The target is a histidine kinase from a Planctomycetota bacterium, or possibly one domain of it.

Target sequence: MIRVSHIIANRARPFILDATMSIAEASRFLRKHHVGGAPVTADGRLVGFCSERDIVYRLVGDGRDPDKTVVAEIMSTNVITASPGETALECEDKMREAHVRHLPILEDGEVVACISLRNVLKSELAEYKLEVDCLTDYIRGA

The binder is a nanobody, numbered sequentially along its chain.

Starting sequence: EVQLVESGGGLVQAGGSLRLSCVASGIEFELGNMAWYRQPPGNERDWVATIVEGVDIFADSVKGRFTVSRDNAKNTLYLQMNSLEPEDTATYYCWDKDNSIWGQGTLVTVSS

The two are predicted to dock like this:
């Protein structure tokens, strides 16, 4: 049983977008930090999530100008989140049911991390691999 | 199919107030993924507000004067417009981000 707190234990602070940032600026931010999306804040609070998918579908697909469009216009505003005490499996279920690939982690109303479906699946795979390796060593060593 | 119908527009004197409604219908809409825009005469549509649970986000030109709210039971978004100025004269639209669907618009005219 893997908890979010273990997945994020050694991570730097999350990369966060401001709601009034232009999409051109937001796109450069996502590229610079090699992330597929980021939580969006306004007045210090989580207000949305902006992903590469949002930009493709709601900006490029709608023929909108990235210099004249702000994050708040195209971001997803019904953001599903998790807490550090939740399990990887619970987070995977949340992401699957909500059809999202990223999950901001809140602690005391603050965004403390953002995990991806890839992060969760890699953590689960690593746990199973370790378990298999331990069982294999036990059988061969016995 | 999502359909959006705005109402509540009209003629108002500067300093006055109006409340606009956007009624959403259809199987696959979410009020939280909707926004208000306006189109002044002879100009392009401008973003006005994005509806966010807890903290709504406004364009600088209307911040402090406009508020938004929703009534999930009626599938309705509201735009409360206070301290109206002649520059607020525009056709106001609601927009569903997910379906790329606009309403028909409701005209607001603010006289000086």
């Amino acid at each position: 049983m893997i908890r979010v707190s273990h997945i994020i234990a050694n991570r730097a602070r999350p990369f966060i977008l401001d709601a009034t940032m232009s999409i051109a600026e937001a796109s450069r931010f996502l590229r610079k930090h090699h992330v597929g999306g980021a939580p969006v804040t306004a007045d210090g609070r989580l207000v949305g999530f902006c992903s590469e998918r949002d930009i493709v579908y709601r900006l490029v697909g709608d023929g909108r100008d990235p210099d004249k469009t702000v994050v708040a216009e195209i971001m997803s505003t019904n953001v599903i989140t998790a807490s550090p005490g939740e399990t990887a499996l619970e987070c995977e279920d949340k992401m699957r049911e909500a059809h999202v690939r990223h999950l901001p982690i809140l602690e005391d109303g603050e965004v403390v991390a953002c995990i991806s479906l890839r992060n969760v699946l890699k953590s689960e795979l690593a746990e199973y691999k370790l378990e298999v390796d331990c069982l294999t060593d036990y059988i061969r060593g016995a | 199919e999502v359909q959006l119908v705005e109402s509540g527009g009209g003629l108002v004197q500067a300093g006055g107030s109006l409340r606009l409604s956007c009624v959403a219908s259809g199987i696959e809409f979410e009020l939280g993924n909707m926004a208000w825009y306006r189109q002044p005469p002879g100009n392009e549509r401008d973003w006005v507000a994005t509806i966010v649970e807890g903290v709504d986000i406004f364009a600088d030109s209307v911040k402090g004067r406009f508020t938004v709210s929703r009534d999930n039971a009626k599938n309705t978004l509201y735009l409360q417009m206070n301290s109206l100025e002649p520059e607020d004269t525009a056709t106001y639209y609601c927009w569903d981000k997910d379906n790329s669907i606009w309403g028909q618009g409701t005209l607001v005219t603010v006289s000086s």

The site spans target strand residues A42, R45 and V47, helical residues A72 to I74, and loop residues including A19, V70, M75 and T77. All structures and outcomes here are computed, and none is measured. Each round mutates the parent, meaning the best design so far.

## Round 1

Problem: Would the E53D, G54D variant be preferred over the parent for engaging the target?

Solution: No; neither is predicted to bind better. In CDR2, G54 only grazes target R45, whereas the acidic D54 forms a salt bridge with it. Position 53 makes no stable contact either way. The bridge brings no net gain, and the parent stays.

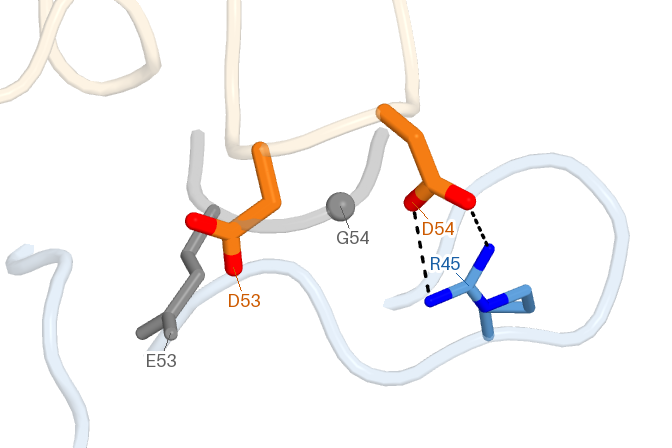
G54D and E53D beside target R45, with old side chains gray, new ones orange and target residues blue. Dashes in these pictures mark polar contacts in a single prediction; the text goes by what most predictions agree on, which may be fewer bonds.

## Round 2

Problem: Would G54D with F58L be a step backward?

Solution: No, a predicted step forward. D54 again pairs with target R45, and CDR2's L58 brushes target T20, where F58 had no stable contact. The same bridge appeared in round 1 without a gain, so it cannot take sole credit. Both mutations carry forward.

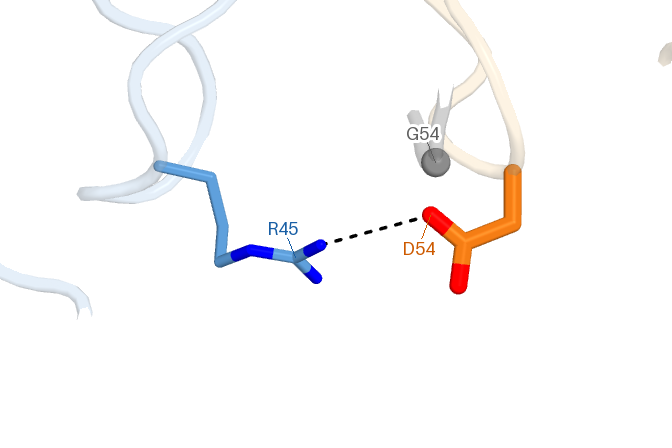
G54D beside target R45.

## Round 3

Problem: True or false: the D56Q variant binds less tightly than the parent.

Solution: False; it is predicted to bind more tightly. This CDR2 mutation removes a negative charge, but neither side chain holds a contact with the target, so contacts do not explain the gain. D56Q joins the parent.

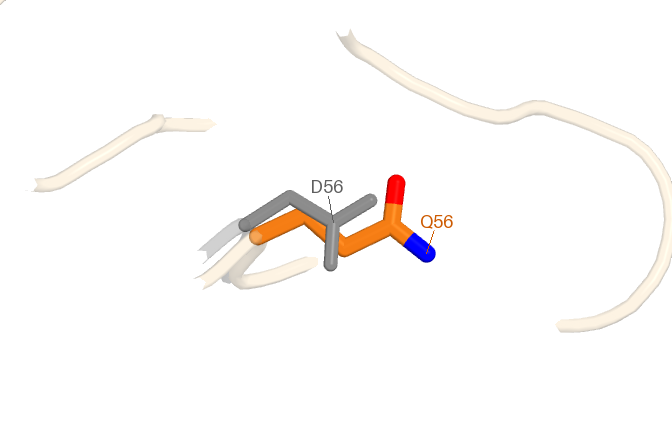
D56Q, with no target residue near enough to draw.

## Round 4

Problem: Do L31E, N33D and I57V together weaken the interaction?

Solution: Yes, sharply in the model. CDR2's I57 packs against target A19, A42, V47 and A72, while the shorter valine keeps only A19 and V47. In CDR1, E31 loses a slight touch on target N78, and D33 adds a hydrogen bond to target T77. Framework Y37 also loses its hydrogen bond to target E73. Poorer hydrophobic packing may contribute, though no mutation is isolated. The parent stays.

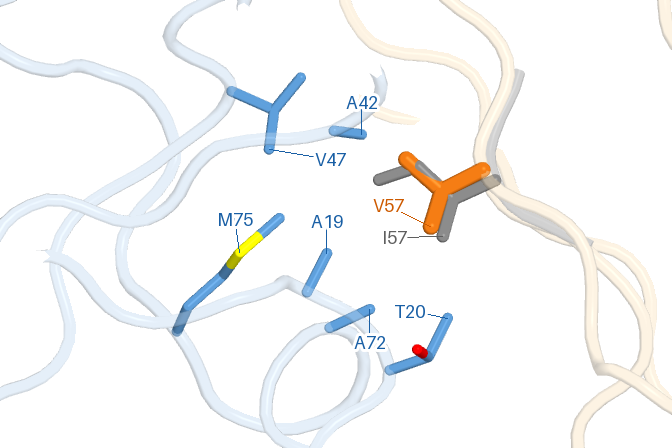
I57V among target A19, A42, V47 and A72.

## Round 5

Problem: True or false: F29L with K97S would cost the binder some binding.

Solution: True, predicted binding drops. CDR3's K97 hydrogen-bonds to the backbone of target M75, despite lying near the like-charged target R58. The short serine holds no contact, nor does either residue at CDR1 position 29. Losing lysine's reach is a plausible cause, and the pair is dropped.

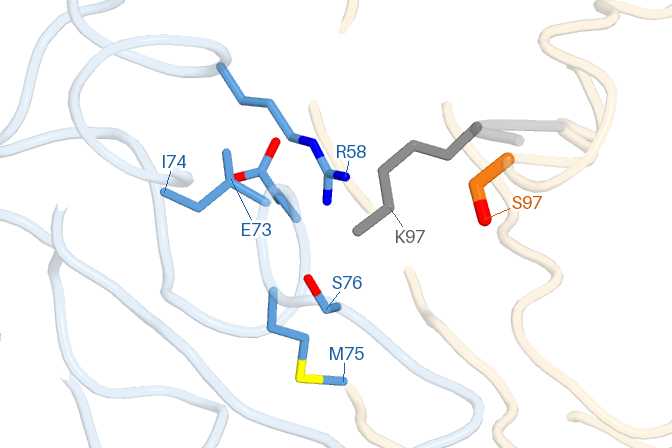
K97S near target R58 and M75.

## Round 6

Problem: Would the N33K, V52L variant be preferred over the parent?

Solution: No, the parent is predicted to bind far better. K33 packs against target T77, as N33 did. In CDR2, L52 keeps valine's contact with target V47 and adds T77, but binder V55 loses its packing on V47. The larger side chains may crowd this patch. Neither is kept.

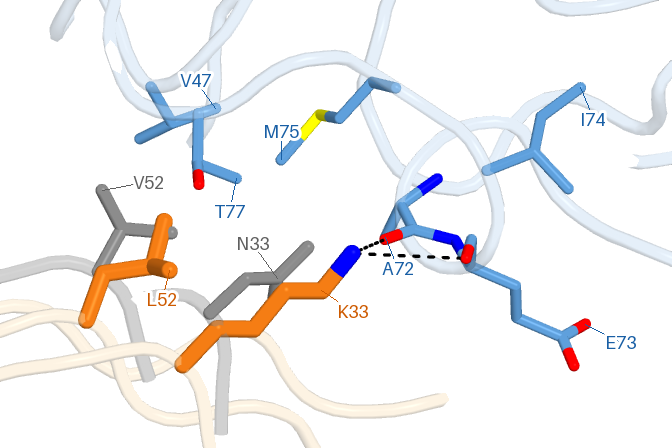
N33K and V52L near target V47 and T77.

## Round 7

Problem: Would N33D with V52I be a step backward?

Solution: Yes, predicted binding worsens greatly. D33 keeps the packing on target T77 and adds a hydrogen bond, while position 52 trades target V47 for T77. The cost could come from that trade or from placing a charge against an uncharged residue. The parent stays.

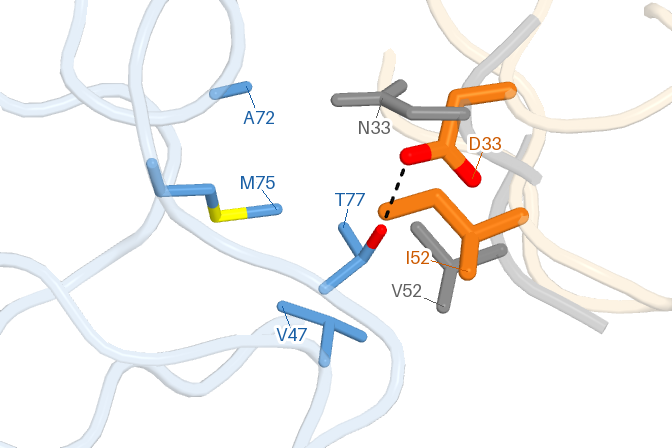
V52I and N33D near target V47 and T77.

## Round 8

Problem: True or false: the E28I variant binds less tightly than the parent.

Solution: True, its predicted binding is weaker. This CDR1 position goes from acidic to hydrophobic with no stable target contact in either form, leaving the loss unexplained. E28 is retained.

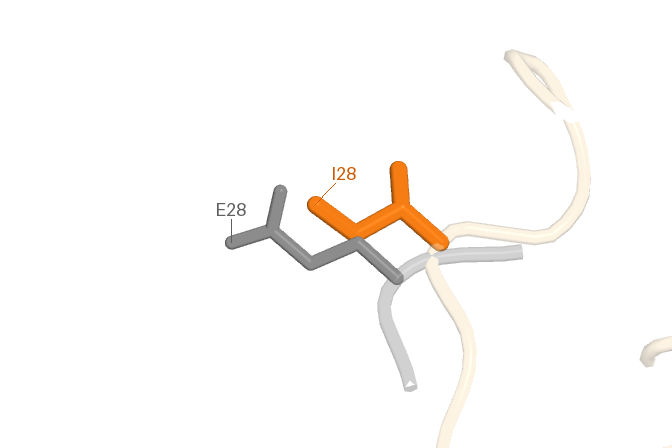
E28I, with no target residue within drawing range.

## Round 9

Problem: Do G32R and V52Y together weaken the interaction?

Solution: Yes, severely in the prediction, and the variant cannot be placed reliably on the target. In the parent, CDR1's G32 grazes target T77 and V52 packs against target V47. The added bulk may not fit, but the new contacts are unknown. Both mutations are dropped.

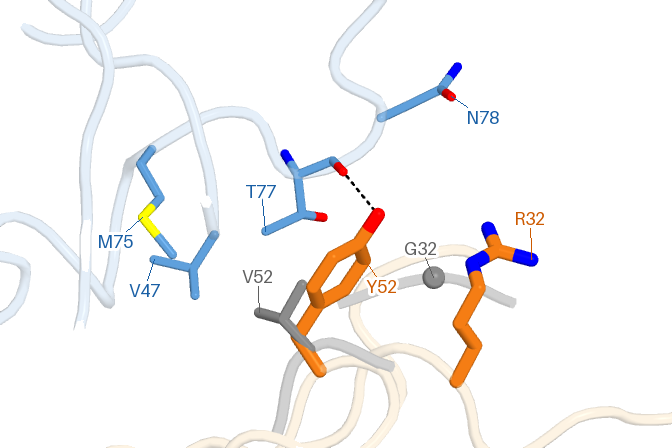
V52Y and G32R near target V47 and T77.

## Round 10

Problem: True or false: D54N with L58R would cost the binder some binding.

Solution: False; predicted binding is retained. Neutral N54 gives up the salt bridge to target R45, while binder R58 brushes target T20 as leucine did. The bridge seems dispensable, unless arginine offsets its loss. The parent stays.

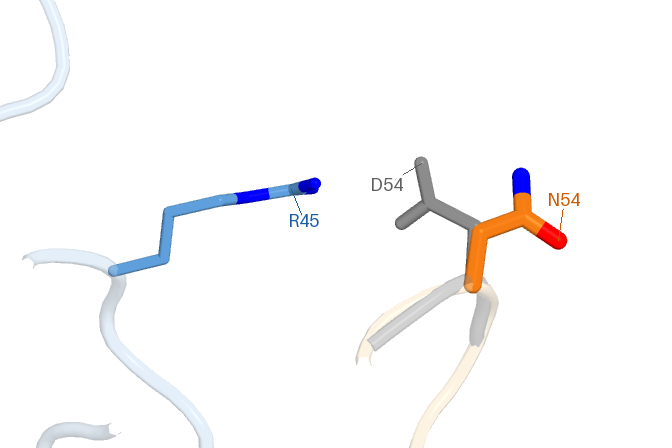
D54N beside target R45.

## Round 11

Problem: Would the V52S, I57H variant be preferred over the parent?

Solution: No, the parent is heavily favored, and the model finds no trustworthy arrangement for the variant. V52 and I57 both cover target V47, with I57 also reaching A19, A42 and A72. Polar replacements probably suit this hydrophobic surface poorly. Neither carries forward.

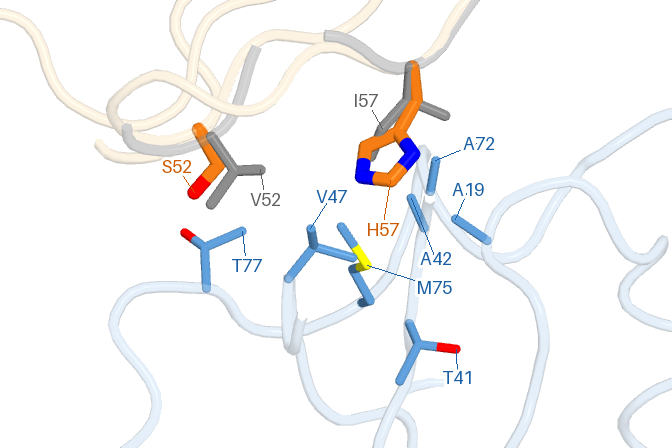
I57H and V52S, overlaid on the parent's pose, near target A19, A42, V47 and A72.

## Round 12

Problem: Would G32F with K97L be a step backward?

Solution: Yes, predicted binding worsens. F32 loses glycine's light touch on target T77. Leucine has no amine to bond with the backbone of target M75, and it merely skims target R58, E73 and M75. As in round 5, the missing bond may matter. The parent stays.

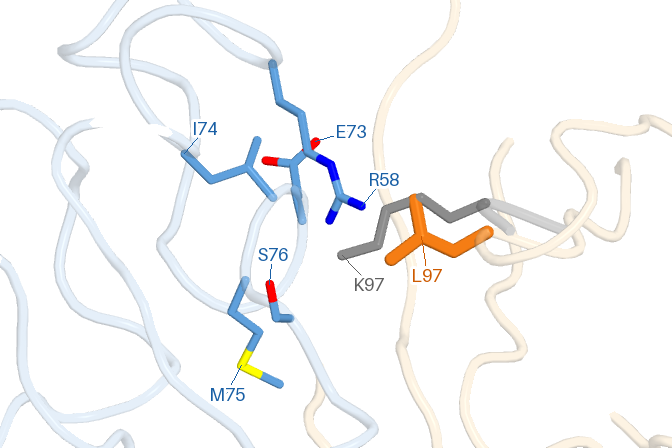
K97L near target R58, E73 and M75.

## Round 13

Problem: True or false: the L31Y variant binds less tightly than the parent.

Solution: False; predicted binding is roughly equal. Tyrosine, like leucine, only grazes target N78, suggesting a tolerant position at the rim. Binder K97 gains packing on target I74 without evident benefit. The parent stays.

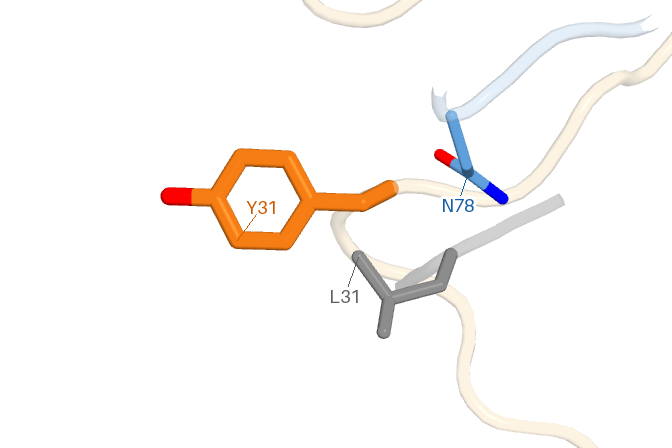
L31Y beside target N78.

## Round 14

Problem: Do L31Y, G32H and N33A together weaken the interaction?

Solution: No, the modelled interaction tightens. Y31 still grazes target N78, H32 holds no stable contact, and the small A33 keeps the packing on target T77. Binder K97 moves clear of target R58, gains a hydrogen bond to the backbone of target A72, and packs against M75 and T77.

Alanine may leave room for lysine to settle. L31Y alone made no difference, but the roles of G32H and N33A cannot be separated. All three carry forward.

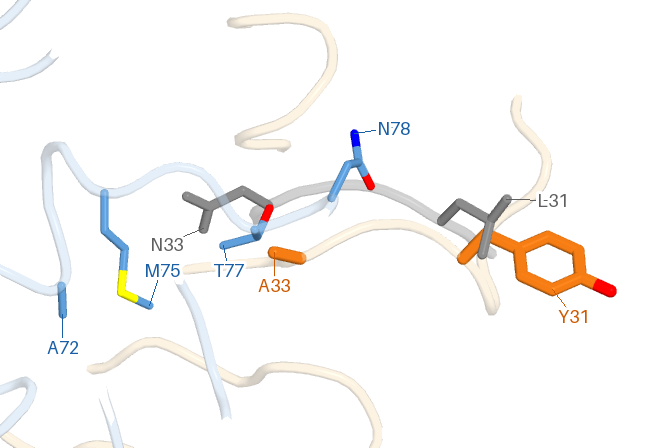
N33A and L31Y near target A72, M75, T77 and N78.

## Round 15

Problem: True or false: V52T, L58R and K97N together would cost the binder some binding.

Solution: True, a loss is predicted. The parent's K97 bonds to the backbone of target A72, E73 and M75, where carbonyl oxygens would suit its amine. N97 bonds to target R58 instead. The more polar T52 only skims target V47, and position 58 still brushes target T20. The changes at 97 and 52 are both plausible causes. The parent stays.

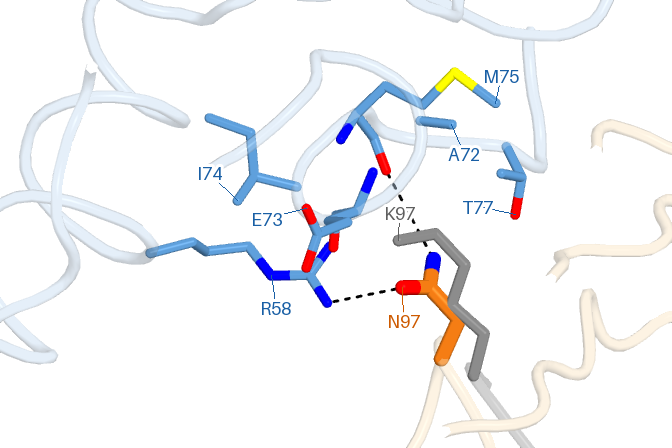
K97N near target R58, A72, E73 and M75.

## Round 16

Problem: Would the T50P, D98T variant be preferred over the parent?

Solution: No, the parent is predicted to bind far better, and the variant's placement is unreliable. CDR2's T50 only grazes target A72, and CDR3's D98 lightly touches target T77 and N78. Such slight contacts explain little, though proline may distort the binder's backbone. Both mutations are dropped.

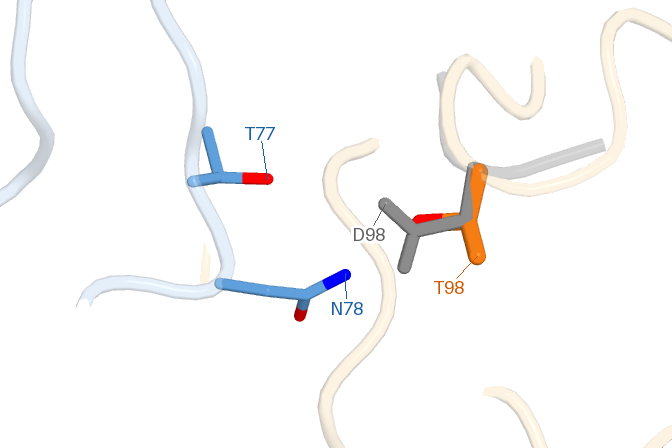
D98T, overlaid on the parent's pose, near target T77 and N78.

## Round 17

Problem: Would D98N be a step backward?

Solution: No, the prediction is more like standing still. Asparagine keeps the same light contact with target T77 and N78, so the charge appears unnecessary. This hints that proline caused the loss in round 16, although D98T is untested alone. The parent stays.

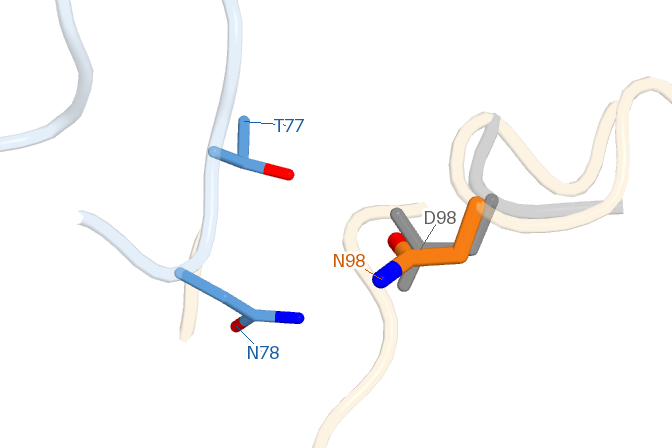
D98N near target T77 and N78.

## What the target wants

The best design comes from round 14 and carries L31Y, G32H, N33A, G54D, D56Q and F58L. It is predicted to bind far better than the starting design, with a confidently modelled interface.

Final sequence: EVQLVESGGGLVQAGGSLRLSCVASGIEFEYHAMAWYRQPPGNERDWVATIVEDVQILADSVKGRFTVSRDNAKNTLYLQMNSLEPEDTATYYCWDKDNSIWGQGTLVTVSS

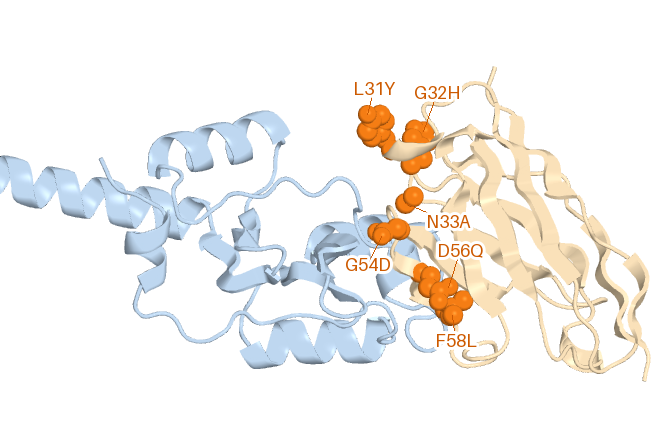
The final complex, with the target pale blue, the binder pale orange and side chains changed from the start as orange spheres.

The predictions favor close-fitting hydrophobic side chains in CDR2. Binder V52, V55 and I57 share target V47, and I57 also covers A19, A42 and A72. Every variant altering 52 or 57 fares worse, though always with other mutations present. In the framework, W47 packs against target V70, A72 and E73, and Y37 hydrogen-bonds to E73, but neither is varied.

They also favor a long hydrogen-bond donor at 97, where lysine reaches the backbone of target A72, E73 and M75, and a small, uncharged residue at 33 against target T77. Binder E53 and D54 both form salt bridges with target R45 in the final model, although the bridge from 54 shows no clear benefit. Away from the contacts, glutamine is favored over aspartate at 56, and glutamate over isoleucine at 28.

On this mostly combined evidence, the changes to avoid are larger or polar residues at 52, shorter or polar ones at 57, charge at 33, loss of the lysine at 97 and, tentatively, proline at 50.